A tryptophan on one of the target's helices is the landmark of this largely hydrophobic site on bacterial L-2-amino-thiazoline-4-carboxylic acid hydrolase. All structures and outcomes here are model predictions, not experimental results.

Target sequence: MRCGCFQGERLTTDAGTKSLKGLKKTLFTLPARMVFEMKILACTDDRLDIDFHYCPLVAAWQSQGATNERIAELCDIAMQGDRGIARSFGCKLELGETIANGYDKCEIRFKRLE

Starting minibinder, 77 residues: DEEEDEILRLLRLAVDGLLKAFTEKLGKNGSPHLVEIFKKFLVELRSRFSDPAELVALMPNFMFMIFADFAAEIRRQ

The two are predicted to dock like this:
């Protein structure tokens, strides 16, 4: 909670807005989209839908023999930071399939809380 | 204690993997700047947060802010 609130406050200030279009511009920049192989499926005032087709964190952990259970645990903790960012933008973060759980992508969904 | 050391080791591995992916997919000239920014971030994070779980929670958010700084630098060029 603490770390996510800290990062979210900085991001809303940098974006100058709490809109999801601003979030996309400030967080999911072209370099980040290339590194994580992101696909933006939808970006409106009410939702931001992104698929991540590569996660270098998971890939590094797998290459060092971390168990799937450990990797899933670390990813869940990391997602708490992302949930804090979503909260700072007035959104809920919902997850679909994830690479950490053995799927070929992470389905990341920001949804306006209204 | 041993669990904390393991988490910190896995964090370092994740940062190394991220930097490797950055180099491979973005073609390199921004990599030294990102390496320095990541190193400064890790030093600051460890000085402010001793709990490895908090460090893990901060990694994705800080990574994206670093990429935003890099994207802004490319636009200036």
């Amino acid at each position: 909670m603490r770390c996510g609130c800290f990062q979210g406050e900085r991001l809303t200030t940098d974006a100058g807005t709490k809109s999801l279009k601003g979030l996309k511009k400030t967080l999911f920049t072209l370099p980040a989209r290339m590194v994580f192989e992101m696909k933006i499926l939808a970006c409106t005032d009410d939702r931001l839908d992104i698929d991540f087709h590569y996660c270098p964190l998971v890939a590094a952990w797998q290459s060092q023999g971390a168990t799937n259970e450990r990797i899933a645990e670390l990813c869940d903790i990391a997602m708490q930071g992302d949930r804090g960012i979503a909260r700072s933008f007035g959104c809920k973060l919902e997850l679909g399939e994830t690479i950490a759980n053995g799927y070929d992508k992470c389905e990341i969904r920001f949804k306006r809380l209204e | 204690d041993e669990e904390e050391d393991e988490i910190l080791r896995l964090l370092r591995l994740a940062v190394d993997g991220l930097l490797k992916a950055f180099t491979e997919k973005l073609g390199k000239n921004g990599s030294p700047h990102l390496v320095e920014i990541f190193k400064k971030f890790l030093v600051e994070l460890r000085s402010r947060f001793s709990d490895p779980a908090e460090l893990v929670a901060l990694m994705p958010n800080f990574m994206f802010m670093i990429f935003a700084d890099f994207a802004a630098e490319i636009r200036r060029q």

The binder meets the site with helices 1 and 3. Each mutant is made from the reference, the best binder so far, and compared with it. Mutations carry forward only when a mutant becomes the reference.

## Mutant 1

Changing leucine 18 to arginine and phenylalanine 67 to glutamine brings a predicted loss in binding. In the reference, Leu18 covers target Phe36 and Pro56, while Phe67 covers target Pro31, Ala32 and Val35. The mutant has no reliable placement. Both patches probably suit nonpolar partners, though the two effects cannot be separated.

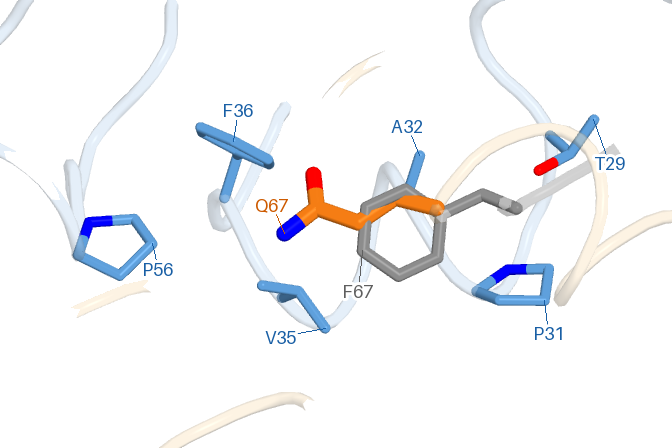
Phenylalanine 67 to glutamine, overlaid on the reference pose near target Pro31, Ala32 and Val35, with the old side chain gray, the new orange and target residues blue. In every panel, a dashed line is a polar contact in that particular model; a bond that most other predictions lack is treated as absent in the text.

## Mutant 2

Alanine 21 to arginine seems to leave predicted affinity where it was. This helix 1 position keeps target Pro56 and adds Tyr54, a salt bridge to Glu37 and a hydrogen bond to the Val35 backbone. Binder Lys25 and Leu26 lose contact with that valine, which may cancel the benefit.

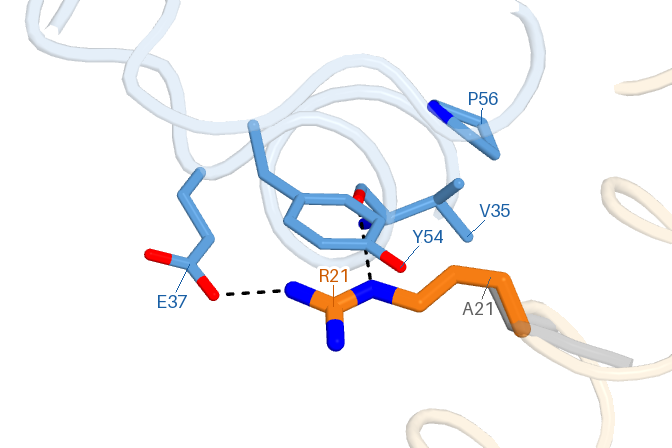
Alanine 21 to arginine, with target Val35, Glu37, Tyr54 and Pro56.

## Mutant 3

Carrying alanine 14 to glutamine and leucine 18 to tyrosine, the binder is predicted to be weaker than the reference. These helix 1 residues originally face nonpolar surface: Ala14 meets target Leu57 and Trp61, and Leu18 meets target Phe36 and Pro56. No dependable pose emerges, perhaps because polar groups are costly to bury here.

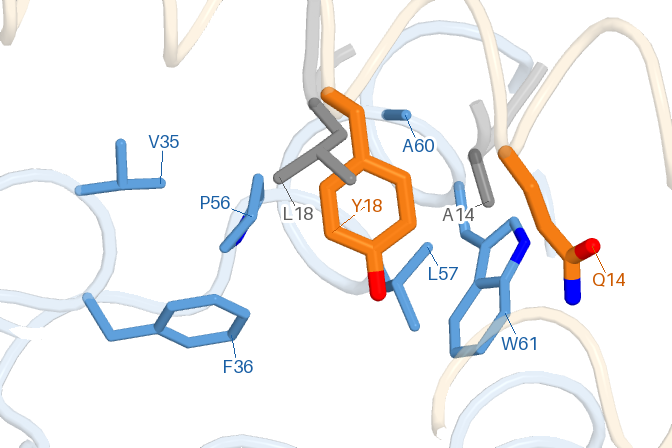
Alanine 14 to glutamine and leucine 18 to tyrosine, with target Phe36, Pro56, Leu57 and Trp61.

## Mutant 4

Compared with the reference, the binder with alanine 14 to methionine and alanine 68 to histidine loses predicted affinity. Its placement is uncertain. The long methionine may fit poorly against target Leu57 and Trp61, or histidine may crowd target Thr26 and Thr29, which Ala68 on helix 3 only grazes.

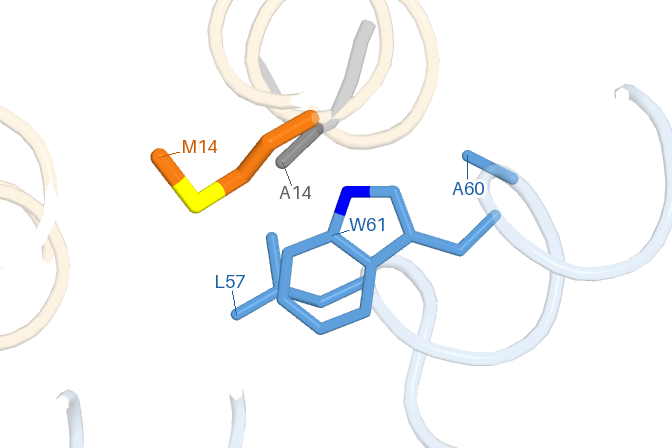
Alanine 14 to methionine, with target Leu57, Ala60 and Trp61.

## Mutant 5

Alanine 14 to lysine yields a looser binder in the prediction. The complex has no well-defined arrangement, and here a single mutation is responsible. A long, charged side chain probably suits the nonpolar surface of target Leu57 and Trp61 poorly.

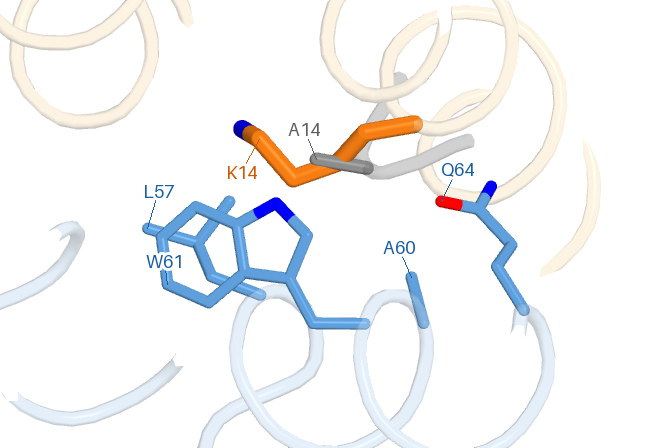
Alanine 14 to lysine, with target Leu57, Trp61 and Gln64.

## Mutant 6

The bottom line on lysine 25 to glutamate with phenylalanine 62 to leucine is poorer predicted binding. Lys25 on helix 1 lies against target Val35 and Tyr54 and forms a salt bridge with Glu37, whereas Phe62 merely brushes target Gln7. The mutant cannot be placed reliably. Charge repulsion is the likelier cause, though it is not isolated.

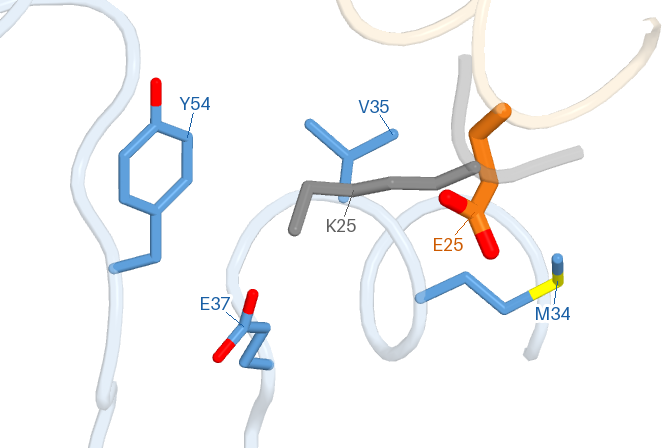
Lysine 25 to glutamate, with target Val35, Glu37 and Tyr54.

## Mutant 7

Changing alanine 68 to glutamine and alanine 71 to serine makes no clear difference to predicted binding. Gln68 reaches target Thr26, and Ser71 hydrogen-bonds to target Thr29 but leaves Pro31. Binder Asn61 also loses its hydrogen bond to the target Gly81 backbone, so gains and losses along helix 3 may balance.

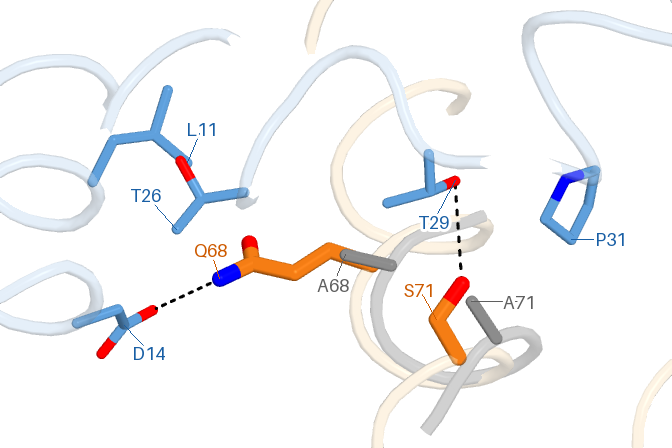
Alanine 68 to glutamine and alanine 71 to serine, with target Thr26, Thr29 and Pro31.

## Mutant 8

Alanine 14 to tryptophan with asparagine 61 to leucine appears to leave computed affinity lower. No trustworthy pose results. Tryptophan may be too bulky beside target Leu57 and Trp61, and leucine cannot make the side-chain hydrogen bond that Asn61 offers target Gly81. Either could be responsible.

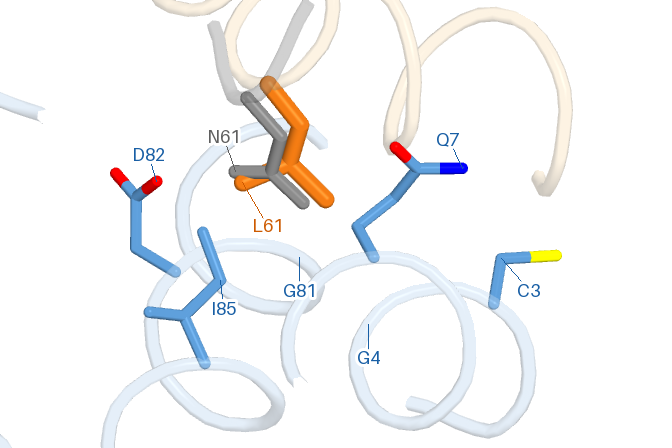
Asparagine 61 to leucine, with target Gln7, Gly81 and Ile85.

## Mutant 9

Carrying leucine 10 to phenylalanine, the binder is predicted to be much like the reference. This helix 1 position retains target Trp61, Arg70 and Leu74 and adds Ala66, while binder Leu13 gains contact with target Trp61. Either hydrophobic side chain apparently serves.

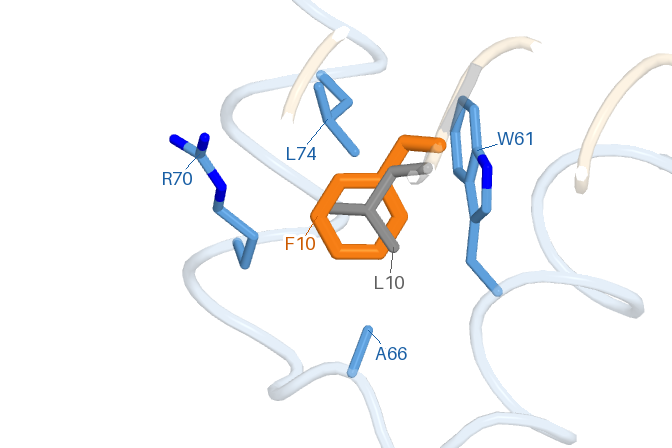
Leucine 10 to phenylalanine, with target Trp61, Ala66, Arg70 and Leu74.

## Mutant 10

Against the reference, the binder with asparagine 61 to lysine and alanine 68 to glycine shows essentially unchanged predicted affinity. Position 61 exchanges target Gln7, Gly81 and Ile85 for Cys3, and Gly68 stays marginal. The pose shifts, with binder Met59 and Met63 taking over target Ile77 and Ala78 from binder Val56 and Pro60, which may compensate.

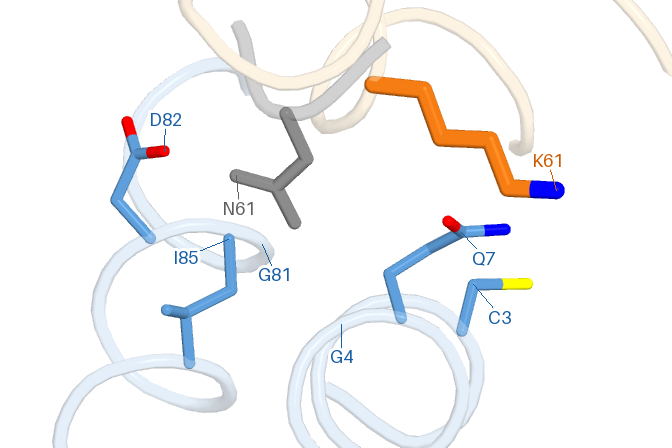
Asparagine 61 to lysine, with target Cys3, Gln7, Gly81 and Ile85.

## Mutant 11

Glutamate 54 to aspartate yields a binder modelled as equivalent to the reference. Neither residue makes lasting contact with the target from this helix 3 position, and the charge is conserved.

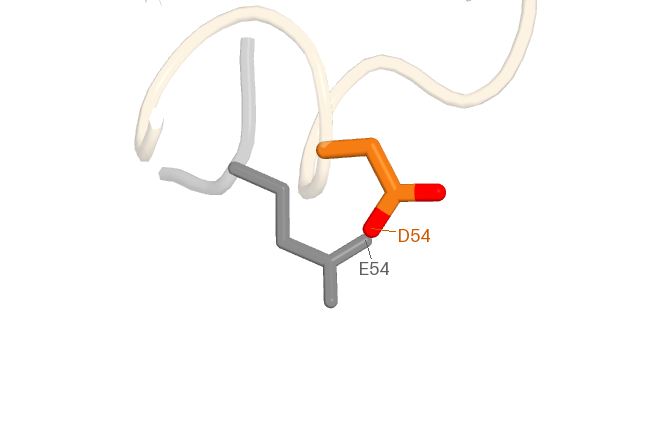
Glutamate 54 to aspartate, with the reference overlaid on the new pose and no target residue close enough to draw.

## Mutant 12

For lysine 25 to glutamate with arginine 48 to threonine, the verdict is poorer predicted binding. The pose is again unresolved. Arg48 lies in a binder loop without steady target contact. Since mutant 6 shares Glu25, suspicion falls on replacing the salt bridge to target Glu37 with a pair of like charges.

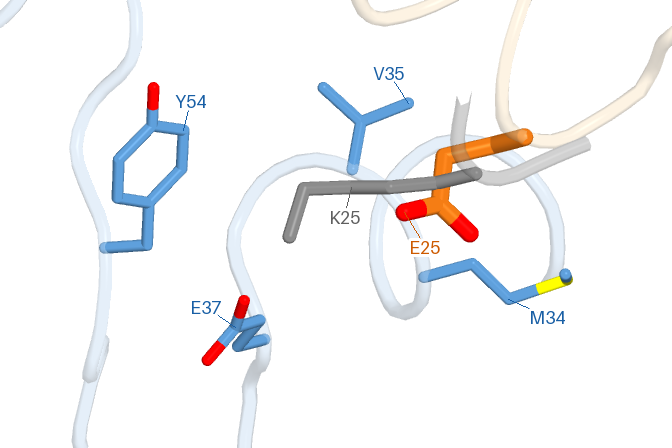
Lysine 25 to glutamate, with target Met34, Val35, Glu37 and Tyr54.

## Mutant 13

Changing glutamate 2 to proline and phenylalanine 67 to leucine brings a predicted gain in binding, and this mutant becomes the reference. Position 2 stays off the interface. Leu67 retains target Pro31, Ala32 and Val35, perhaps fitting them more easily than the rigid ring. Binder Asn61 switches its hydrogen bond from target Gly81 to Asp82. Neither mutation can be credited alone.

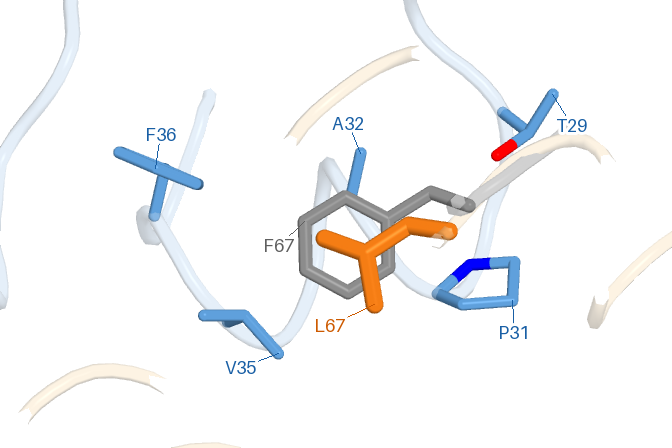
Phenylalanine 67 to leucine, with target Pro31, Ala32, Val35 and Phe36.

## Mutant 14

Asparagine 61 to aspartate with leucine 67 to threonine seems to leave predicted affinity far lower. The binder finds no convincing placement. Aspartate may repel target Asp82, the former hydrogen-bond partner, while the small, polar threonine probably covers target Pro31, Ala32 and Val35 less well.

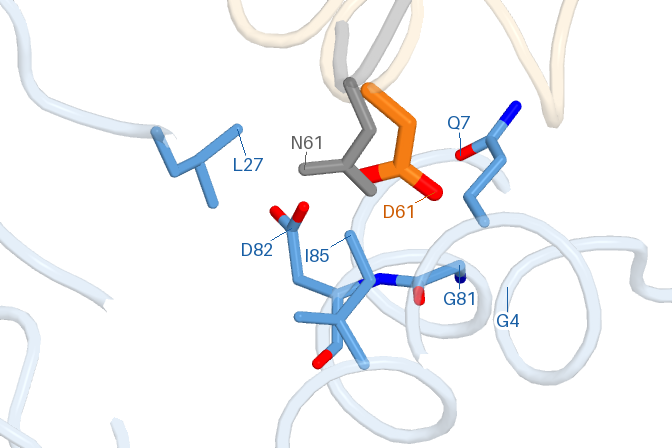
Asparagine 61 to aspartate, with target Gly81, Asp82 and Ile85.

## Mutant 15

Carrying alanine 14 to isoleucine, the binder is predicted to be stronger and becomes the reference. Ile14 touches target Trp61 but no longer Leu57. Binder Leu18 picks up target Pro56 and Leu57, and binder Leu13 gains a backbone hydrogen bond to target Gln64, while binder Glu3 and Leu10 lose contacts. A compact, branched hydrophobe may reseat helix 1 in a way the longer or bulkier replacements cannot.

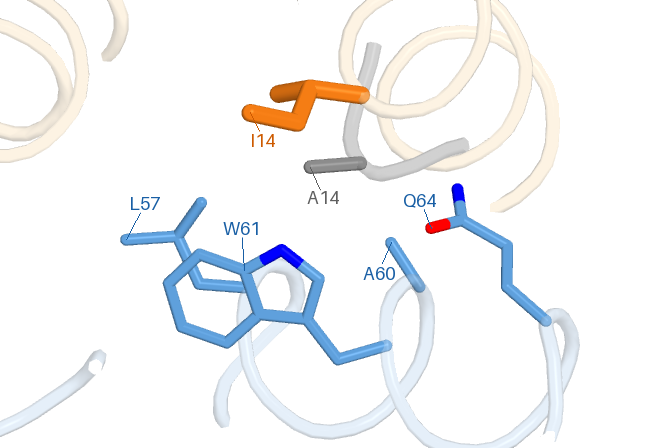
Alanine 14 to isoleucine, with target Leu57, Ala60, Trp61 and Gln64.

## Mutant 16

Relative to the reference, the binder with leucine 58 to glutamate and asparagine 61 to threonine gains predicted affinity, and both mutations carry forward. Where Leu58 only skims target Cys3, Glu58 rests against it and hydrogen-bonds to the target Gly4 backbone. Thr61 keeps target Ile85 and adds Gln7. Together they appear to match this partly polar region better.

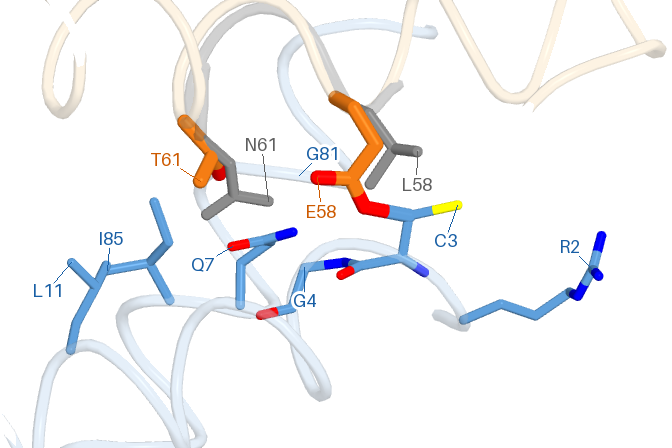
Leucine 58 to glutamate and asparagine 61 to threonine, with target Cys3, Gly4, Gln7 and Ile85.

## Mutant 17

Lysine 25 to leucine with alanine 68 to histidine yields a far looser binder in the prediction. No pose is secure. Leucine might cover target Val35 and Tyr54 but cannot form the salt bridge with Glu37. His68, shared with mutant 4, may also contribute.

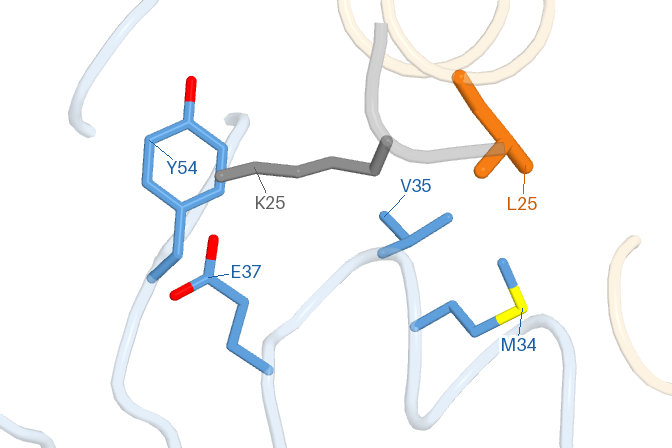
Lysine 25 to leucine, with target Val35, Glu37 and Tyr54.

## Mutant 18

The upshot of leucine 45 to lysine with methionine 65 to leucine is improved predicted binding, making this the reference. Position 45 on helix 2 has no steady target contact either way. Position 65 moves from target Arg10 to Leu27, a plausible hydrophobic match. Binder Ala57 gains a backbone-to-backbone hydrogen bond with target Gly81, and binder Pro60 replaces Leu18 against target Leu57. The pair may seat helix 3 better.

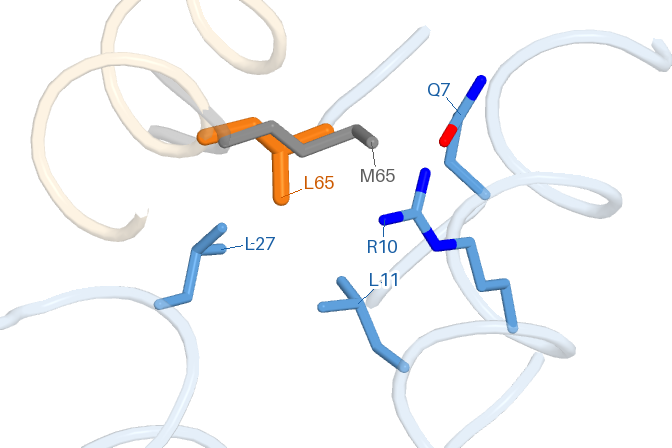
Methionine 65 to leucine, with target Arg10, Leu11 and Leu27.

## Mutant 19

Changing leucine 10 to histidine and phenylalanine 41 to threonine brings a large predicted loss in binding. Neither original residue steadily touches the target in this reference. His10 gains target Leu74, Thr41 on helix 2 stays clear, and binder Lys25 loses its packing against target Glu37. These small changes do not explain the outcome; removing two hydrophobes might disturb the binder's own fold.

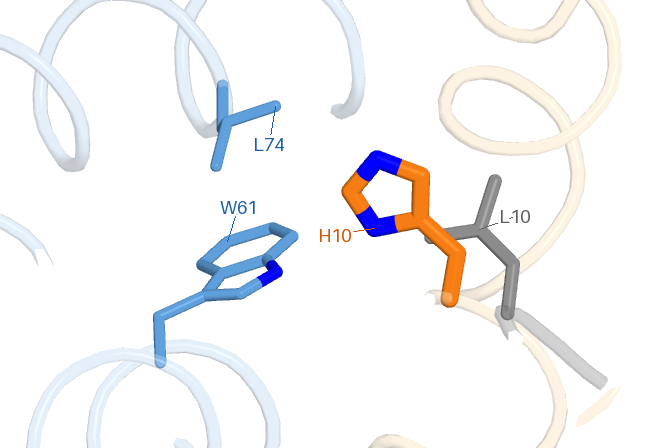
Leucine 10 to histidine, with target Trp61 and Leu74.

## The final design

Mutant 18 is the best design, predicted to bind far better than the start. It carries Pro2, Ile14, Lys45, Glu58, Thr61, Leu65 and Leu67.

Final sequence: DPEEDEILRLLRLIVDGLLKAFTEKLGKNGSPHLVEIFKKFLVEKRSRFSDPAELVAEMPTFMFLILADFAAEIRRQ

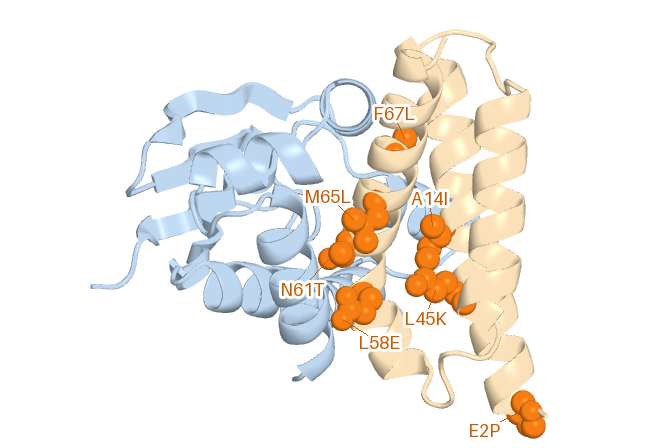
The final complex, with the target pale blue, the binder pale orange and side chains that differ from the start as orange spheres.

## What the target wants

The predictions favor a hydrophobic face on binder helix 3. Phe64, never mutated here, sits among target Leu27, Phe28, Phe36, Met38 and Phe52. Binder Val56, Met59, Pro60 and Met63 extend this face, and leucines at 65 and 67 cover target Leu27 and the patch around Pro31. Toward target Cys3, Gly4 and Gln7, the favored pairing is polar, with glutamate at 58 and threonine at 61.

On helix 1, the predictions favor lysine at 25, opposite target Glu37, and isoleucine at 14. The latter may act indirectly, since binder Leu13 is the one that meets target Trp61 in the final complex.

They argue against lysine at 14 and, on the evidence of paired mutations only, against other long or bulky residues there, removing the positive charge at 25, polar residues at 18 or 67, aspartate or leucine at 61, histidine at 68, and making both 10 and 41 polar.